Edits to a nanobody against an ABM domain-containing protein

The target is an ABM domain-containing protein from Pseudomonadota.

Target sequence: MVIEITNYYALPGSADAVLAQRRHASDIRVQLGLPPGRIFRKLEGDGPDVRWECTFESRAELERDLVARGQSEEFAQARKDMHRLLERFERHIQEAVGHLP

Starting nanobody, numbered straight along the chain rather than by an antibody scheme: EVQLVESGGGLVQAGGSLRLFCAASGFTFRDYIMAWLRQAPGKRREWVAYILYAGVKGYADSVRDRFTISRDNAKNTVSLQMNSLKPEDTAIYFCAAIHIFQDFGFDAEDDYDHWGQGTQVTVSS

Predicted complex (target, then binder):
Amino acid sequence: MVIEITNYYALPGSADAVLAQRRHASDIRVQLGLPPGRIFRKLEGDGPDVRWECTFESRAELERDLVARGQSEEFAQARKDMHRLLERFERHIQEAVGHLP
Amino acid sequence: EVQLVESGGGLVQAGGSLRLFCAASGFTFRDYIMAWLRQAPGKRREWVAYILYAGVKGYADSVRDRFTISRDNAKNTVSLQMNSLKPEDTAIYFCAAIHIFQDFGFDAEDDYDHWGQGTQVTVSS
Repeated sequence: MVIEITNYYALPGSADAVLAQRRHASDIRVQLGLPPGRIFRKLEGDGPDVRWECTFESRAELERDLVARGQSEEFAQARKDMHRLLERFERHIQEAVGHLP
Repeated sequence: EVQLVESGGGLVQAGGSLRLFCAASGFTFRDYIMAWLRQAPGKRREWVAYILYAGVKGYADSVRDRFTISRDNAKNTVSLQMNSLKPEDTAIYFCAAIHIFQDFGFDAEDDYDHWGQGTQVTVSS
């Protein structure tokens, strides 16, 4: 089981726009038949203004998801629009260790 | 130092076959989407095929069912088997790589991190 994580660090004053854009991207994922993932907004402390997570059964399932989103012009535009709002962006692929809640 | 080195290009009659190879070095092969693009005379560079580490792959409509991309993760190589070649397939073929953590588009040259020098494929009538 693998998880894809994206961390979004907004330009000053843009955190609400980043959240809206991440929700828009998840709507496009649903239209493509892909899992929408989970979206988190920073409550307190250091860290990204917005975080998105999605779990996959295997790396191959993640790769199929990457292909599906890569073939979508609407998703490609959504990613371009997002990056204009960001000071910093991180993406991680991690392996689940032990039992997941 | 990153290197992508293509080989296997040449002149072939229409209906024939060629196999291209790309040897990759200088980066963690697992972390990159590998692709073939081509540029015909007087045209923009266009995407042909891609393959990810676990073997998930895709093709441009113009080559689907004729071309097969594969990768050997143990040898850090990518190949493109090209069958039923047409004069329209005449182009310089480039091996390219883009990090899996970056956004990618099918035809966006600026999205690719690394490029080979290209190998010429010429298909005669």

Every structure and every effect on binding described here is predicted by computation, and none is measured in a laboratory.

We begin with F101E, in the binder's CDR3, and this variant is expected to be a weaker binder than the starting nanobody, our parent sequence. Phe101 lies against a target strand at Arg91, His92 and Ile93, with a backbone hydrogen bond to Arg91. Glutamate still meets Arg91 and His92, but trades the packing against Ile93 for a hydrogen bond to its backbone. New polar contacts elsewhere, including a salt bridge from binder Asp111 to target Arg79, apparently cannot make up for the lost ring.

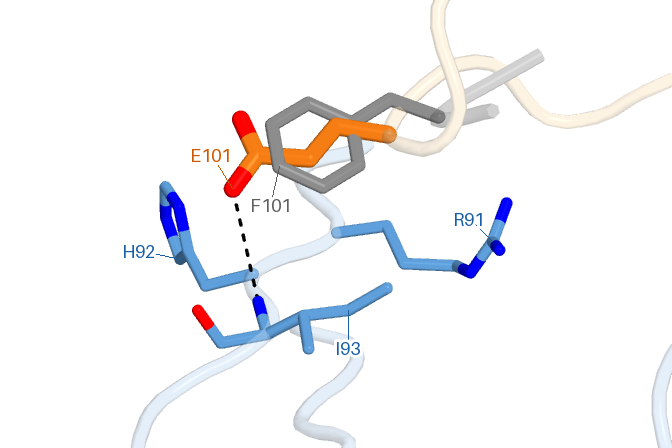
F101E beside target Arg91, His92 and Ile93, with the old side chain in gray, the new one in orange and the target's residues in blue. The close-ups each come from a single predicted structure, whose polar contacts are dashed; only those that persist from model to model count as bonds in the text.

The second trial, L52K in CDR2, is expected to give a far weaker binder. Leu52 rests on a target helix at Glu63 and Leu66, whereas the lysine variant cannot be placed reliably on the target. You might think a lysine would welcome a nearby glutamate, but a long, charged side chain may simply be hard to bury here.

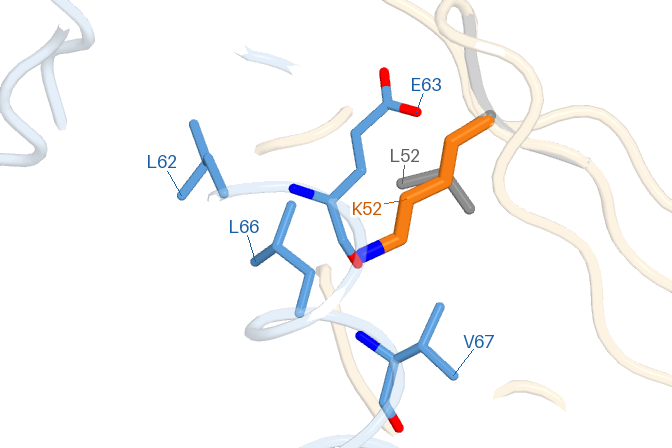
L52K laid onto the earlier design's pose, with target Leu62, Glu63, Leu66 and Val67.

With L52N, we again expect a far weaker binder than the parent sequence. Leucine's fit against target Glu63 and Leu66 gives way to an uncertain docking. Asparagine is uncharged and close to leucine in size, so charge and length cannot be the whole story, and polarity itself seems unwelcome.

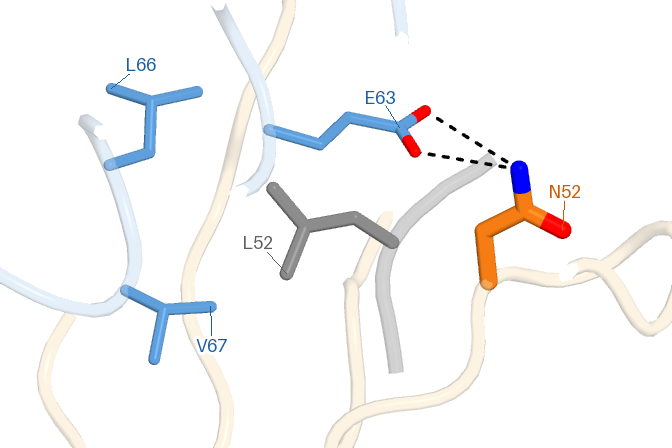
L52N with target Glu63, Leu66 and Val67.

The fourth trial is F101R, and the expectation is a weaker binder. Where the ring covers target Arg91, His92 and Ile93, arginine only grazes Phe89 and Arg91. Binder Tyr50 gains a hydrogen bond to target Gln71, while binder Phe106 loses touch with that residue. Giving up the packing and bringing a positive charge toward Arg91 could both contribute.

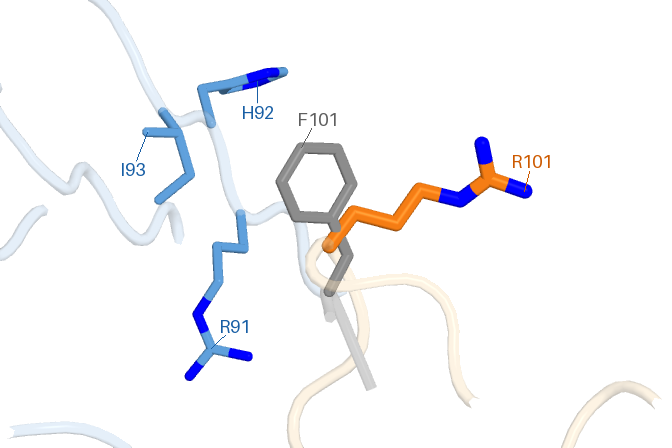
F101R next to target Arg91, His92 and Ile93.

Next comes Y50L, in CDR2, which is expected to bind about as well as the parent sequence. Tyr50 leans on target Val67, which the shorter leucine scarcely reaches. Binder Asp103 gains contact with target His83, while binder Tyr53 and Phe106 let go of target Arg59 and Gln71, respectively. The tyrosine ring seems dispensable in this setting, but with nothing gained the edit is not kept.

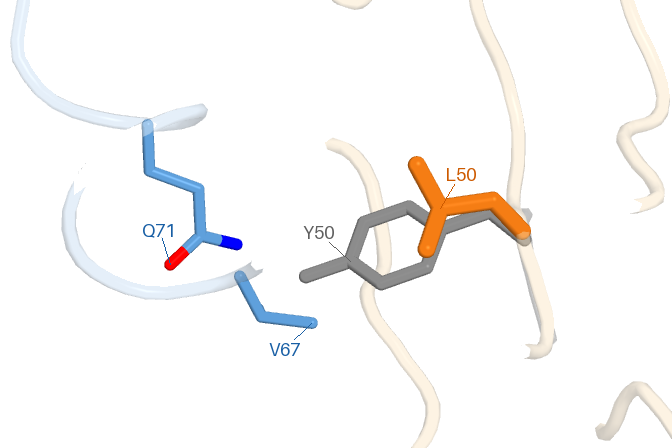
Y50L with target Val67 and Gln71.

In the sixth trial, F101M is expected to make a weaker binder. Methionine preserves much of what phenylalanine does, including the backbone hydrogen bond to target Arg91 and the packing against Arg91 and Ile93, but it misses His92. Being hydrophobic is apparently not enough, and a broad, rigid ring may cover this strand better than a flexible chain.

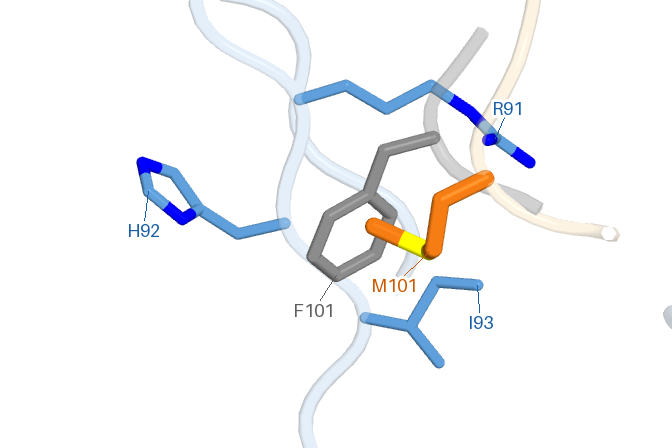
F101M alongside target Arg91, His92 and Ile93.

Now take a pair, L52P/F106L, for which we expect a far weaker binder. In the parent sequence, Leu52 contacts target Glu63 and Leu66, and Phe106 in CDR3 covers target Gly70 and Gln71. The variant has no dependable placement to compare with this. Proline could distort CDR2 by constraining its backbone, although we cannot separate that from the loss of the ring at 106.

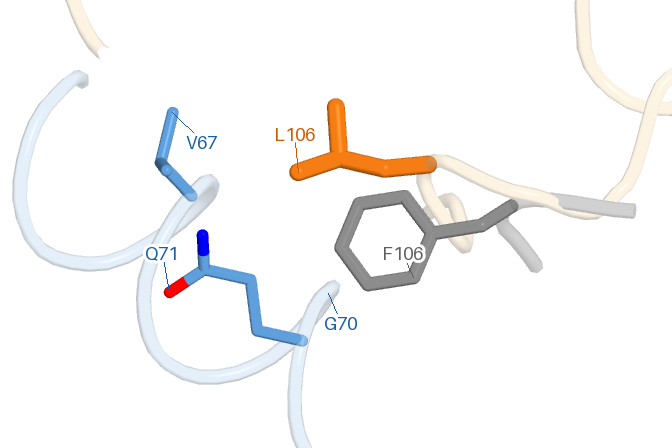
The F106L edit with target Val67, Gly70 and Gln71.

The eighth trial, L52D/F104Y, is also expected to produce a far weaker binder. One edit replaces the leucine beside target Glu63 with a negative charge, and the other adds a hydroxyl to a CDR3 ring that sits on target Gly70. No convincing bound arrangement emerges. The single edits at 52 make aspartate the natural suspect, but the tyrosine is not tested alone.

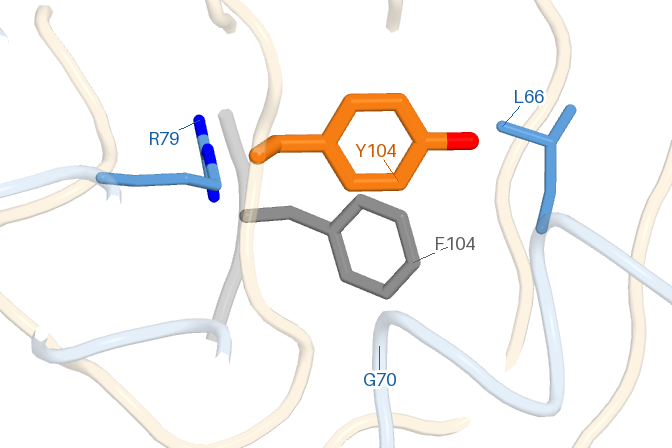
The F104Y edit with target Leu66, Gly70 and Arg79.

With F101A, a weaker binder is expected. Cutting the side chain back to a methyl group removes the surface that meets target Arg91, His92 and Ile93, and where this variant sits is uncertain. Acidic, basic, flexible and small replacements all fall short of phenylalanine, which suggests that the ring itself matters.

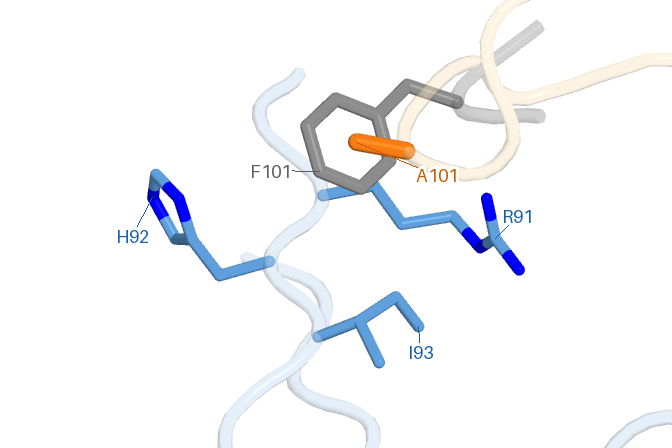
F101A near target Arg91, His92 and Ile93.

The tenth trial is F106S, and expected binding is essentially unchanged. Phenylalanine lies over target Gly70 and Gln71, while serine makes no lasting contact. Binder Phe104 picks up a contact with target Val67, which may compensate. The parent sequence stays as it is.

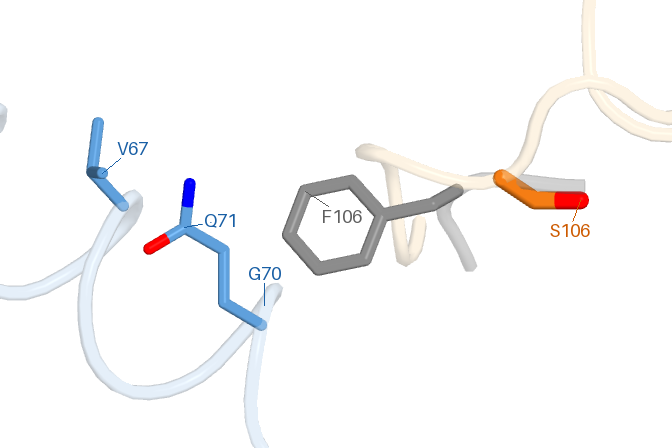
F106S with target Val67, Gly70 and Gln71.

The combination Y50M/F106S is expected to be a weaker binder. Two rings that rest against the target helix become a methionine that only brushes target Val67 and a serine that only brushes Gly70. Target Arg59 also loses its backbone hydrogen bond with binder Arg30 and its contact with binder Tyr53. Since F106S alone makes little difference, the cost presumably comes from the methionine or from removing both rings together.

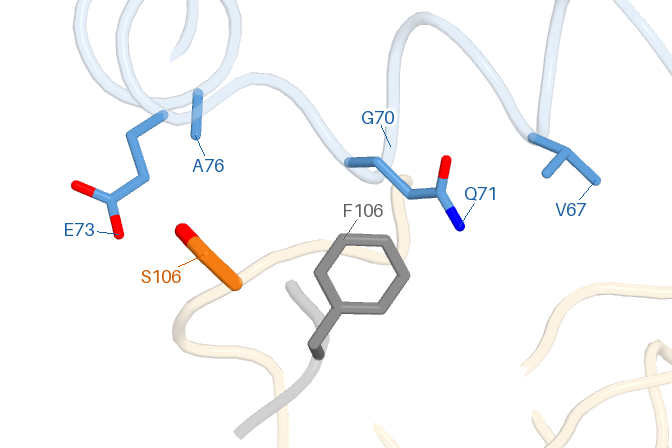
The F106S edit with target Val67, Gly70, Gln71, Glu73 and Ala76.

The twelfth trial, G105N in CDR3, is expected to give a stronger binder. Glycine has no consistent contact with the target, and asparagine makes just a glancing one with Gly70, while binder Tyr53 slips off target Arg59. These contacts hardly explain the gain, though replacing a flexible glycine might steady the loop. G105N is carried forward into the parent sequence.

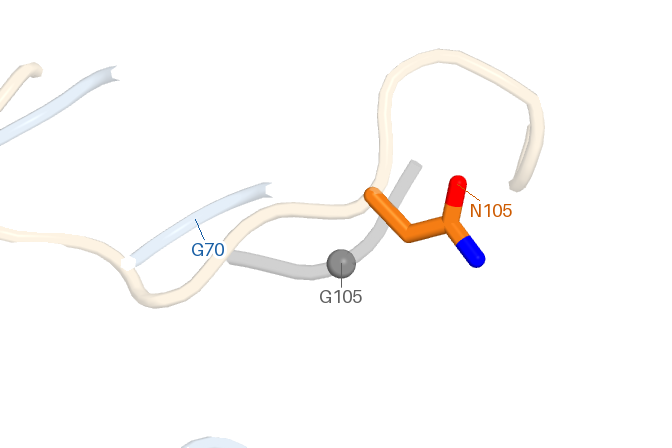
G105N beside target Gly70.

On that background we try L52A/A108D, and we expect a stronger binder. Leu52, which here contacts target Glu63 and Val67, becomes an alanine that keeps only Glu63. In CDR3, Ala108 has no regular partner, and aspartate comes just within reach of target Lys80. Around them, binder Tyr53 regains target Arg59, binder Val56 reaches target Val67, and binder Gln102 forms a backbone hydrogen bond to target Arg91. A smaller nonpolar residue may let CDR2 settle closer, and the aspartate may benefit from the lysine's charge, but neither edit is isolated. Both join the parent sequence.

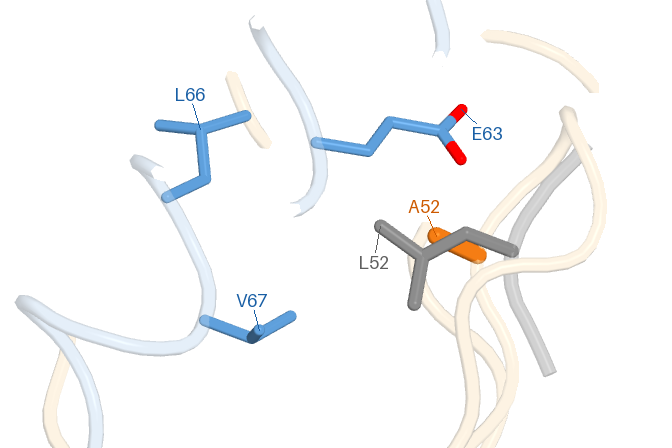
The L52A edit with target Glu63, Leu66 and Val67.

The fourteenth trial is D103I, in CDR3, and it is expected to be a far weaker binder than this updated parent sequence. Asp103 forms salt bridges with target Arg79 and Arg91, hydrogen-bonds to His83, and nestles against Arg79 and Phe89. Isoleucine offers only packing against Ala76 and Arg79, and the neighboring contacts gained in the previous trial disappear. The likely lesson is that this basic patch, where a helix meets a strand, needs a negative partner.

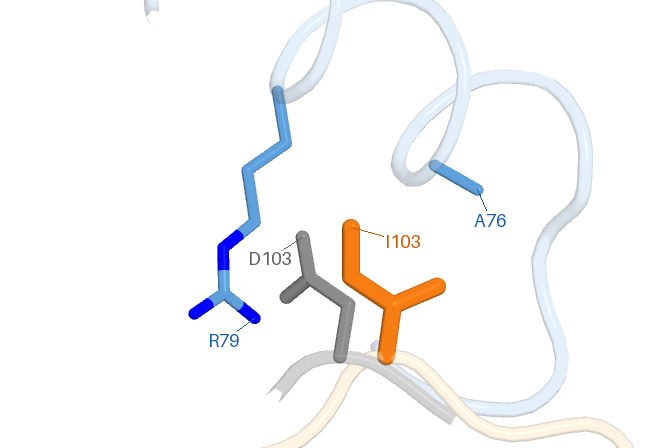
D103I with target Ala76 and Arg79, the old binder laid onto the new pose.

Back in CDR2, V56T is expected to yield a weaker binder. Valine spans target Ala60, Glu63, Arg64 and Val67 along one face of the helix. Threonine has nearly the same shape and adds a hydrogen bond to Glu63, but loses Ala60. A hydroxyl must give up water to enter an interface, and here the new bond may not repay that cost and the loss of a methyl group.

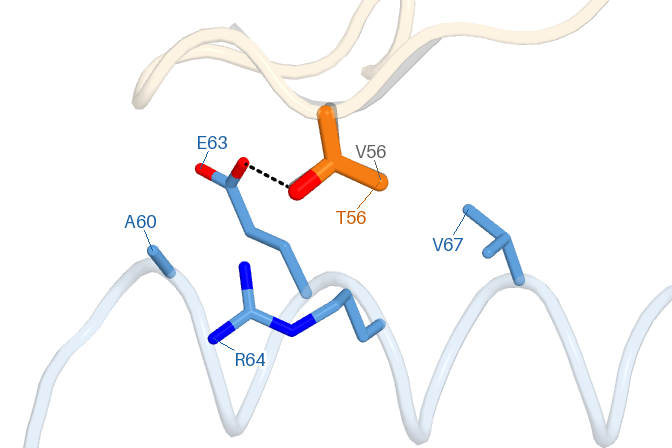
V56T against target Ala60, Glu63, Arg64 and Val67.

The sixteenth trial makes the edit R30N, in CDR1, and the expectation is a weaker binder. Arg30 has a backbone hydrogen bond to target Arg59, with the two positive charges close together. Asparagine keeps the bond and removes the repulsion, which sounds helpful. However, binder Val56 loses target Val67, binder Phe104 loses target Leu66, and the hydrogen bonds of CDR3 rearrange. Those distant changes may outweigh the relief, since the local contacts do not explain the result.

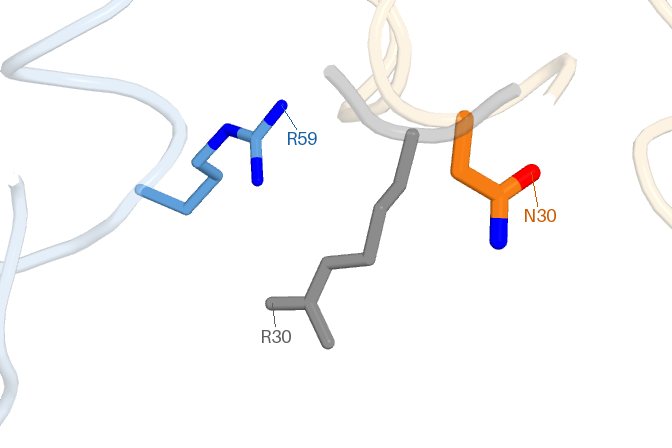
R30N next to target Arg59.

With D113A, toward the end of CDR3, we expect a stronger binder. Neither aspartate nor alanine keeps up any contact with the target, and no contacts change elsewhere, so the interface offers no explanation. An effect on loop shape or overall charge is possible, but that is conjecture. D113A becomes part of the parent sequence.

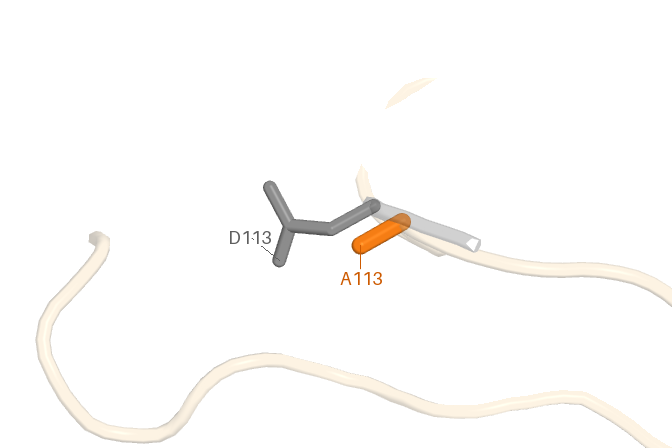
D113A, with no target residue close enough to be drawn.

The eighteenth trial, A52G/F106Q, is expected to make a far weaker binder. Ala52 sits against target Glu63, which glycine hardly reaches. Phe106 by now covers target Val67, Gly70 and Gln71 and shares a backbone-to-backbone hydrogen bond with Gly70, and glutamine loses both Val67 and that bond. Binder Tyr50, Ala54 and Val56 also give up contacts, and new salt bridges from binder Asp31 to target Arg59 and from binder Asp103 to target Arg69 do not rescue the variant. The fit along the helix seems to loosen, through either edit or both.

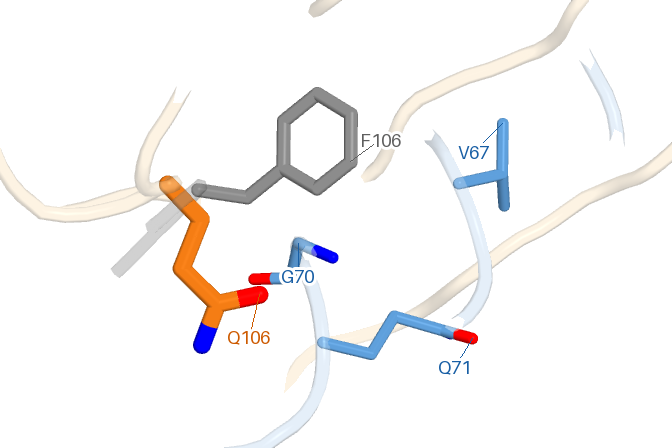
The F106Q edit with target Val67, Gly70 and Gln71.

For V56Y/F101Q, a far weaker binder is expected. The bulky tyrosine retains target Arg64 and Val67 but loses valine's contacts with Ala60 and Glu63. Glutamine at 101 touches target Ile93 and makes a backbone hydrogen bond to Arg91, but lacks the ring's packing against Arg91 and His92, and binder Gln102 loses its own bond to Arg91. Both the helix and the strand are less well covered, and we cannot say which loss matters more.

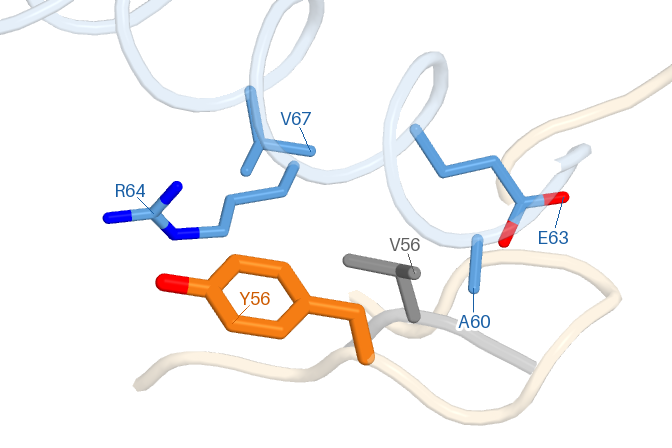
The V56Y edit with target Ala60, Glu63, Arg64 and Val67.

The best design overall therefore carries L52A/G105N/A108D/D113A. It is expected to be a far stronger binder than the starting nanobody, and its interface is predicted with confidence.

Final sequence: EVQLVESGGGLVQAGGSLRLFCAASGFTFRDYIMAWLRQAPGKRREWVAYIAYAGVKGYADSVRDRFTISRDNAKNTVSLQMNSLKPEDTAIYFCAAIHIFQDFNFDDEDDYAHWGQGTQVTVSS

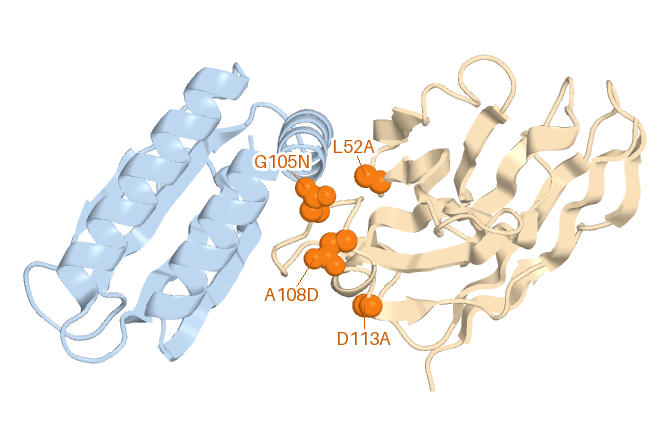
The whole final complex, with the target in pale blue, the binder in pale orange and the side chains that differ from the start as orange spheres.

So what does this target want from a binder? Along the target helix from Arg59 to Val67, the predictions favor a compact, nonpolar CDR2 surface, with binder Tyr53 and Ala54 making backbone hydrogen bonds to target Glu63. They prefer valine at binder position 56 and, at least in company with Asp108, alanine at 52. Farther along, around target Gly70 and Gln71, the best design uses the rings of binder Tyr50, Phe104 and Phe106, although Tyr50 or Phe106 can be replaced singly in the starting nanobody. Asparagine is favored over glycine at binder position 105, where it ends up hydrogen-bonding to the backbone of target Gly70 and Ser72.

On the strand side, the predictions favor an aromatic ring at binder position 101, across target Arg91, His92 and Ile93, and a negative charge at 103, between target Arg79 and Arg91. They also favor binder Arg30 and Ala113, for reasons the contacts leave open. What they advise against is a polar or charged side chain at 52, a hydroxyl at 56, and the loss of either the ring at 101 or the acid at 103. Proline or glycine at 52 and a bulky ring at 56 also look risky, though that evidence comes only from paired edits.